# Designing a minibinder against a fungal glycopeptide

The surface covered by this binder is a patchwork of strands and loops on a glycopeptide from Agaricomycetes incertae sedis. Nonpolar patches lie among polar and charged side chains, and the 92-residue minibinder meets them with its fourth and fifth helices and the connecting loop. All structures and binding changes here are computed predictions, not experimental observations.

Target sequence: MISKLSIVFLAAALLVNAETHTVTFNNKCGRGTPYLRSQTGEVLSTGGAWTSNGPALGLIAYLQTGNCGNNGEECTLVEATLENGKSAADISLIPPHEFSVASGFGYYDGCDGAGTDCTNANCPKAYRKPGDNFAIVGCSANNVNLTITFCD

Starting binder: MKKSQFIKILGGIIGGLSFKSEEEAIEFLKEAGLEEVIPVVKKLLKSKTKEELSKAEEEIVNTAKAIFKSQGIDMNEDSLHIQFRTNLLFSD

This is the structural model for those sequences.
Amino acid sequence: MISKLSIVFLAAALLVNAETHTVTFNNKCGRGTPYLRSQTGEVLSTGGAWTSNGPALGLIAYLQTGNCGNNGEECTLVEATLENGKSAADISLIPPHEFSVASGFGYYDGCDGAGTDCTNANCPKAYRKPGDNFAIVGCSANNVNLTITFCD
Amino acid sequence: MKKSQFIKILGGIIGGLSFKSEEEAIEFLKEAGLEEVIPVVKKLLKSKTKEELSKAEEEIVNTAKAIFKSQGIDMNEDSLHIQFRTNLLFSD
Repeated sequence: MISKLSIVFLAAALLVNAETHTVTFNNKCGRGTPYLRSQTGEVLSTGGAWTSNGPALGLIAYLQTGNCGNNGEECTLVEATLENGKSAADISLIPPHEFSVASGFGYYDGCDGAGTDCTNANCPKAYRKPGDNFAIVGCSANNVNLTITFCD
Repeated sequence: MKKSQFIKILGGIIGGLSFKSEEEAIEFLKEAGLEEVIPVVKKLLKSKTKEELSKAEEEIVNTAKAIFKSQGIDMNEDSLHIQFRTNLLFSD
């Protein structure tokens, strides 16, 4: 039983803030196609910059080299939620994901310099099982943007 | 029961920290017709540490995915995991 005032306040807060988050790619592999997908599987980008309208929840990204499933199966996965006050991103190697190419992410226009880069299959900074929570990198900046880099 | 309230419950379940009390959460779930998730919510509300909440991740994500599916929404499982982890990270 959520009060009607709480619902109205949440809606008004969203309307007052022109919240945006841009995801960019830097593919240094010389091959492959970046994919950015929404939490329902929609392809948001195949390499171009993508800018949200409001929060960007549950994004996934990977470099398609011919071996990835649509949800990044068999490939290194970048996972991100971009939301004002509580953005977070990580690299996942939890099955069915596995290392494919060096993959990383970095925040910009807020939390500059925060990010992760997994350069090889033994990366110590990735999730390899649920609960590897040392791997997640948070950012509380408003309208923060994310660069996803492959083969850096 | 209204679809917008269903989405708020799932946000609360994924975040694990939206409700002020067990009674508030249970009443909301009953009004939403979501009695099947009450045991998961009770387990989450009894968790006292981030480690205990983290151990419930798979159960919460699987439950959330099934609930979205029943509403015709195919949520990506990895997307639900990052949502849960984000809310855990920013919890008190």

Helix 5 lies over the target's G58, E79, A88 and I136, the preceding loop meets target Q39, and helix 4 reaches target P130 and N133. Each variant is built from, and compared with, the best design so far. Substitutions always refer to the binder.

## M75H and L88T

With M75H and L88T, predicted binding is greatly reduced. Binder M75 originally rests against target Q39, while L88 in helix 5 grazes target N133. The variant has no reliable bound arrangement, so its contacts cannot show which substitution is responsible.

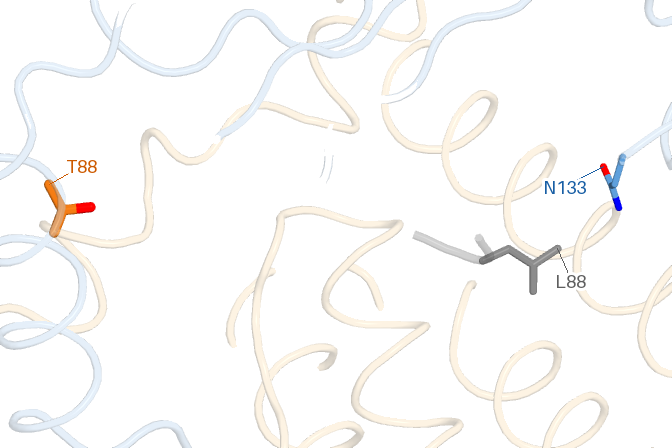
L88T overlaid on the earlier pose near target N133, with the old side chain gray, the new one orange and target residues blue. In every panel, a dashed line is a polar contact in that particular model; the description keeps to bonds found in a majority of the models.

## S47L and H81R

The variant carrying S47L and H81R outperforms the starting design in silico. Loop position 47 makes no lasting target contact either way. In helix 5, arginine brushes target P130, where histidine had no stable partner. Binder E57 gains packing against target P130 and binder I82 against target A88, while binder L89 loses its packing on target I136. The benefit may be indirect, and both substitutions are carried forward.

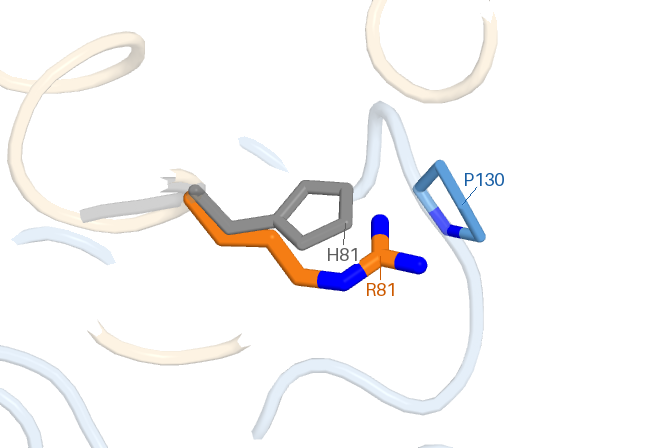
H81R beside target P130.

## L88Y and F90L

L88Y with F90L underperforms by a wide margin in silico. Tyrosine loses the light contact with target N133. Binder F90 lay against target K86 and S87, but leucine meets target I136 instead, and the binder shifts position. A broad aromatic ring may suit this end of helix 5 better, although the tyrosine could also be responsible.

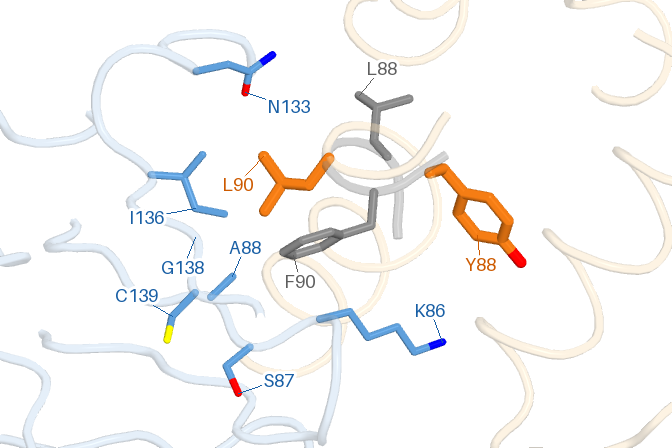
F90L and L88Y with target K86, S87, N133 and I136.

## S79L and I82E

Predicted binding falls sharply with S79L and I82E. Binder S79 fits against target Q39 and G58 and hydrogen-bonds to the G58 backbone, while I82 nestles among target G58, E79, A80, A88 and I136. No dependable pose remains. Leucine cannot make the serine's bond, and glutamate would bring negative charge into a largely nonpolar patch beside target E79, so either could be costly.

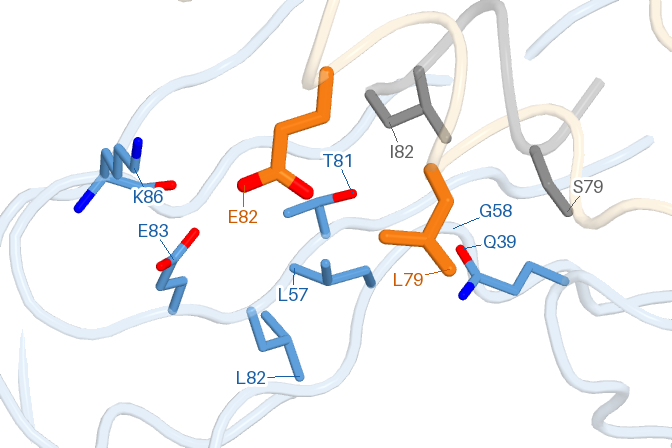
I82E and S79L overlaid on the earlier pose, with target Q39, L57, G58 and T81.

## E57K and M75T

E57K and M75T together reduce predicted binding. In helix 4, glutamate's packing against target P130 gives way to lysine hydrogen bonds with target N133 and the backbone of P130 and D132. Threonine keeps methionine's contact with target Q39. Despite additional contacts elsewhere, binder I82 loses target A88 and binder F90 loses target S87. New hydrogen bonds do not guarantee a better design.

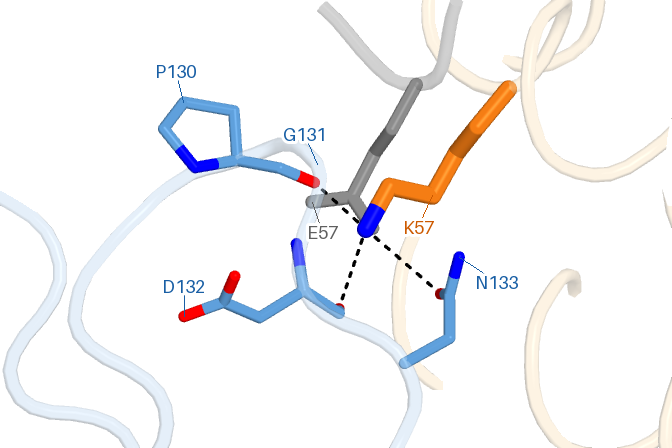
E57K near target P130, G131, D132 and N133.

## E59D and D74N

Predicted binding improves with E59D and D74N. Position 59 in helix 4 stays without a persistent target contact, and loop position 74 only skims target Q39 and T40 before and after. Binder E58 gains packing against target P130. The pair shortens one acidic side chain and neutralizes another, but the contacts do not clearly explain the gain. Both substitutions join the best design so far.

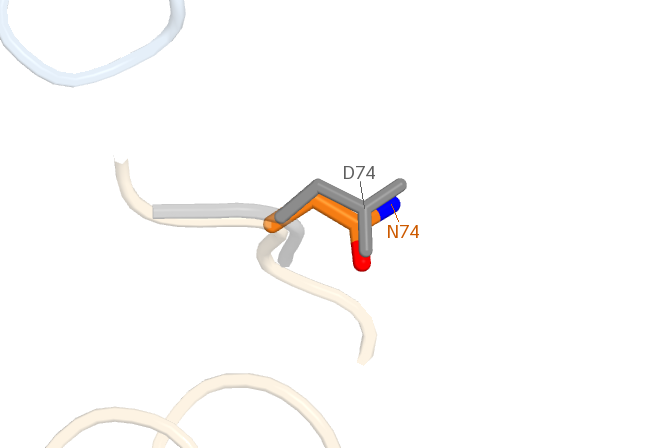
D74N, with no target residue close enough to be drawn.

## Q83R and L89T

Combining Q83R and L89T gives a variant that underperforms badly in silico. In the best design so far, Q83 hydrogen-bonds to target Q39 and lies against target L57 and G58, while L89 lightly touches target A88, I136 and G138. The variant cannot be placed with confidence. Arginine may be too long for its site, or threonine, which forms helices less readily than leucine, may unsettle helix 5.

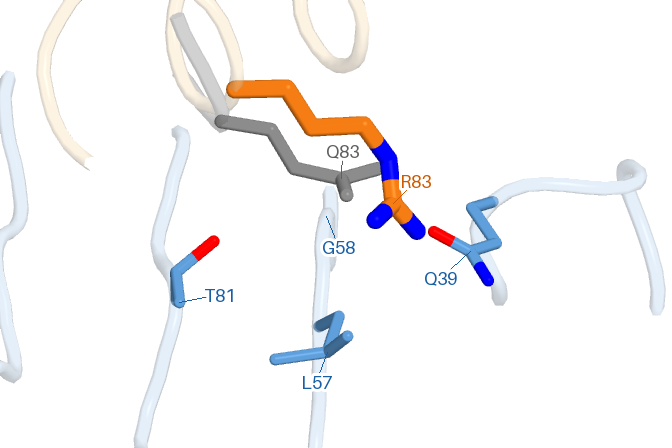
Q83R overlaid on the earlier pose, with target Q39, L57, G58 and T81.

## D78L and T86Y

D78L plus T86Y greatly reduces predicted binding. In helix 5, D78 contacts target L77 and hydrogen-bonds to target H97, although it sits near the like charge of target E79. Binder T86 rests on target A88. The new pose is too uncertain to read, but leucine would forfeit the hydrogen bond and tyrosine may crowd a space that accommodates threonine.

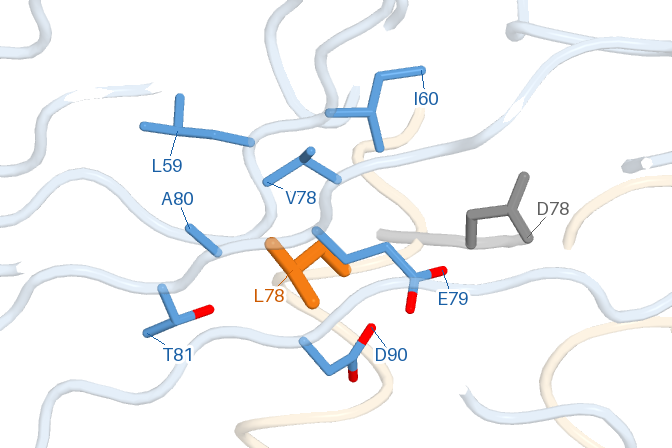
D78L overlaid on the earlier pose, with target I60, E79 and D90.

## R81L and Q83W

The R81L and Q83W variant underperforms severely in silico, with no trustworthy pose. Binder R81 had only a glancing contact with target P130, whereas Q83 fitted against target Q39, L57 and G58. Tryptophan's rigid double ring may be too bulky there, though the loss of arginine cannot be excluded as a cause.

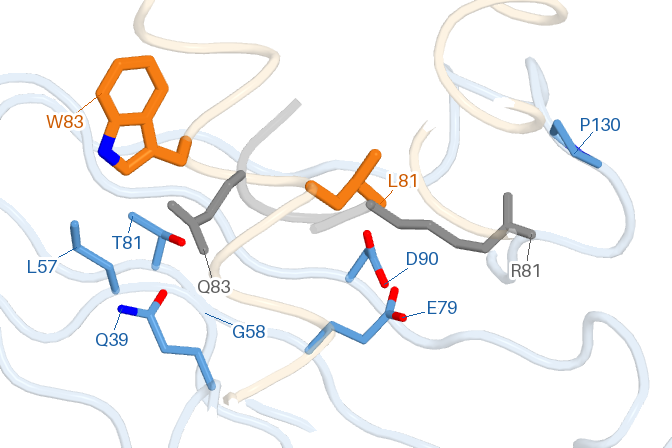
Q83W and R81L overlaid on the earlier pose, with target Q39, L57, G58 and P130.

## E57M and F90M

For E57M with F90M, predicted binding is reduced. Methionine 57 preserves the packing against target P130, but methionine 90 leaves target K86 and S87 for G138. New contacts, including a hydrogen bond from binder Q83 to target T81, do not compensate. Like leucine earlier, methionine gives up the ring's contacts, which suggests a preference for phenylalanine without isolating it.

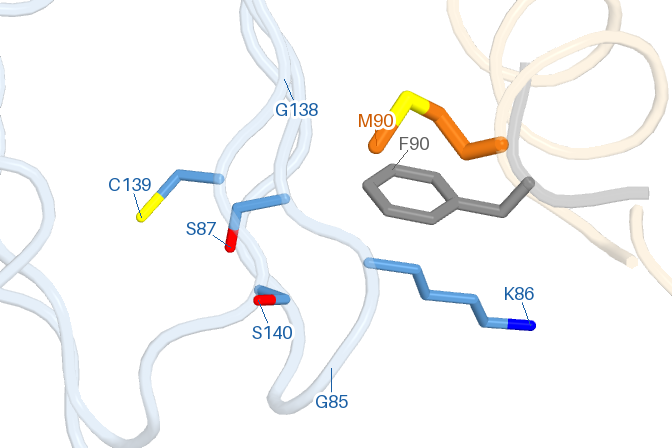
F90M among target K86, S87 and G138.

## E36K and S54P

A large reduction in predicted binding follows E36K and S54P. Position 36 in helix 3 has no regular target partner with either charge. Binder S54 hydrogen-bonds to target N133, whereas proline merely brushes target G131 and N133. Proline also restricts the backbone and may distort helix 4, although the charge reversal could contribute.

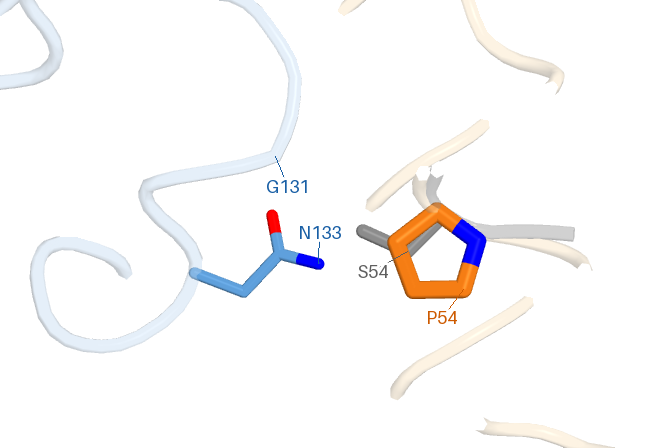
S54P near target G131 and N133.

## S79R and R85Q

S79R together with R85Q strongly reduces predicted binding and leaves the pose unresolved. Binder R85 forms salt bridges with target E79 and D90 and leans on target Y127. Neutral glutamine cannot reproduce that charge pairing. Meanwhile, arginine at 79 would have to fit where a small serine approaches the target's G58 backbone.

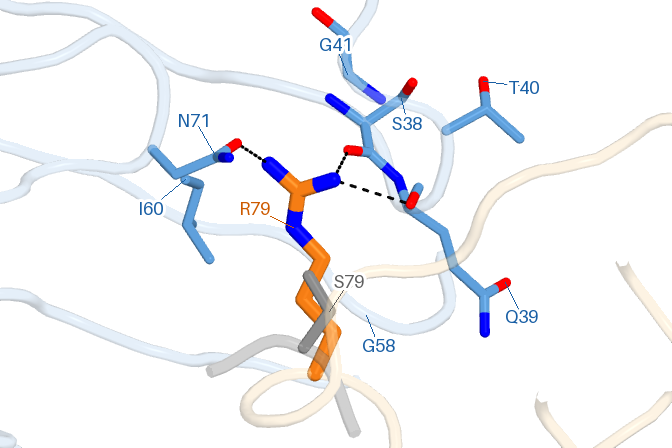
S79R with target Q39, T40, G58 and N71.

## D78N and R85M

With D78N and R85M, the variant underperforms in silico. Asparagine removes the like-charge pairing with target E79 and hydrogen-bonds to it, keeping target L77 but losing H97. Methionine gives up the salt bridges and only grazes target Y127, N133 and I136. Helix 4 also loses its packing against target P130. Any relief of repulsion appears too small to offset these losses.

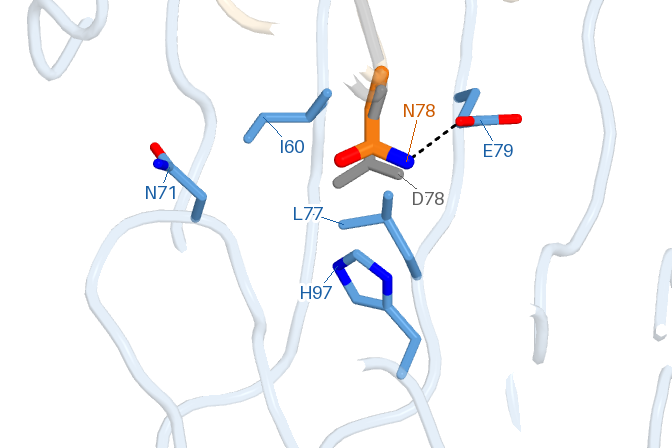
D78N with target L77, E79 and H97.

## S79P and I82F

Predicted binding is far lower with S79P and I82F, and no convincing pose emerges. Proline lacks the hydroxyl with which serine can bond to the target's G58 backbone. Phenylalanine remains nonpolar, but its flat ring may not fit isoleucine's place among target A80, A88, A89 and I136. Their separate effects are unknown.

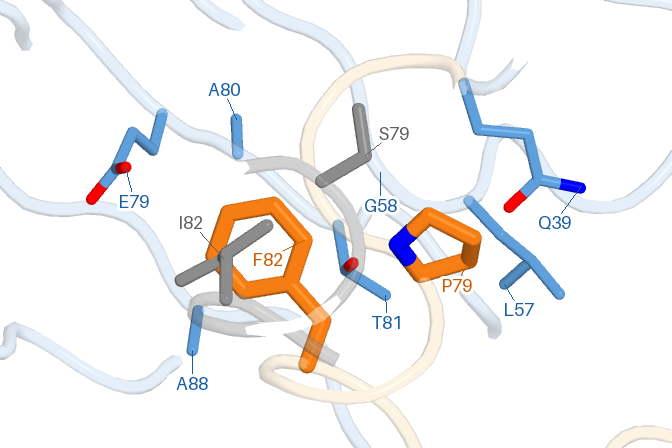
I82F and S79P overlaid on the earlier pose, with target Q39, G58, A80 and A88.

## S54A and Q83L

S54A and Q83L leave predicted binding essentially unchanged, and neither is kept. Alanine gives up the hydrogen bond to target N133. Leucine retains target L57 but loses Q39 and G58, and binder I82 loses target I136. The original hydrogen bonds thus seem dispensable in this combination. The earlier losses with proline at 54 and arginine or tryptophan at 83 more plausibly reflect backbone strain, bulk or the accompanying substitutions.

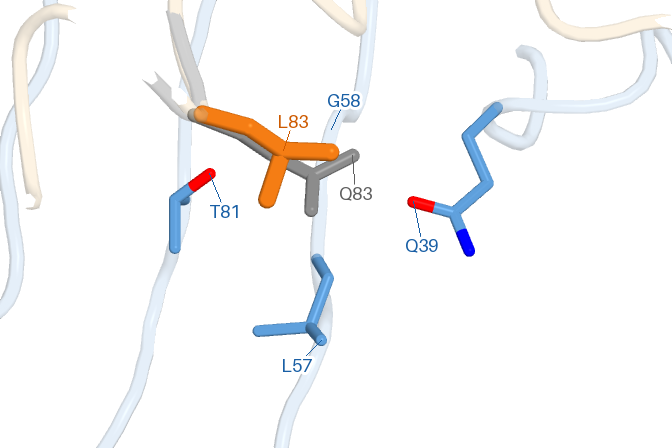
Q83L with target Q39, L57, G58 and T81.

## The resulting design

The best design overall carries S47L, E59D, D74N and H81R. It far outperforms the start in silico and has a confidently predicted interface, even though none of these positions makes substantial target contact.

Final binder: MKKSQFIKILGGIIGGLSFKSEEEAIEFLKEAGLEEVIPVVKKLLKLKTKEELSKAEEDIVNTAKAIFKSQGINMNEDSLRIQFRTNLLFSD

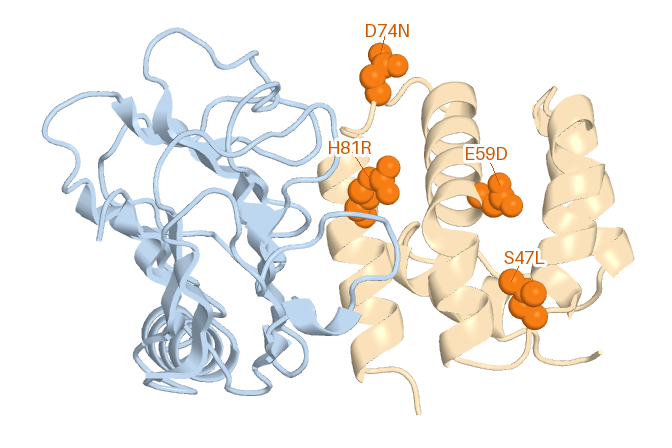
The final complex, with the target pale blue, the binder pale orange and side chains that differ from the start as orange spheres.

## What this target wants from a binder

Because substitutions came in pairs, preferences at single positions remain inferences. The predictions favor keeping the contact face of helix 5: a small hydrogen-bond donor at 79 for the target's G58 backbone, a branched nonpolar side chain at 82 for the patch around target A80 and A88, and a positive charge at 85 for target E79 and D90. They also favor aspartate at 78 beside target H97, a compact residue at 86, and an aromatic ring at 90 against target K86 and S87.

Around this core, binder M75 and N76 meet target Q39, and binder E57 and E58 rest against target P130. Serine or alanine appears acceptable at binder position 54, as does glutamine or leucine at 83. The predictions argue against proline in the contacting helices, extra bulk at 79, 82, 83 or 86, negative charge at 82, and removing the positive charge at 85.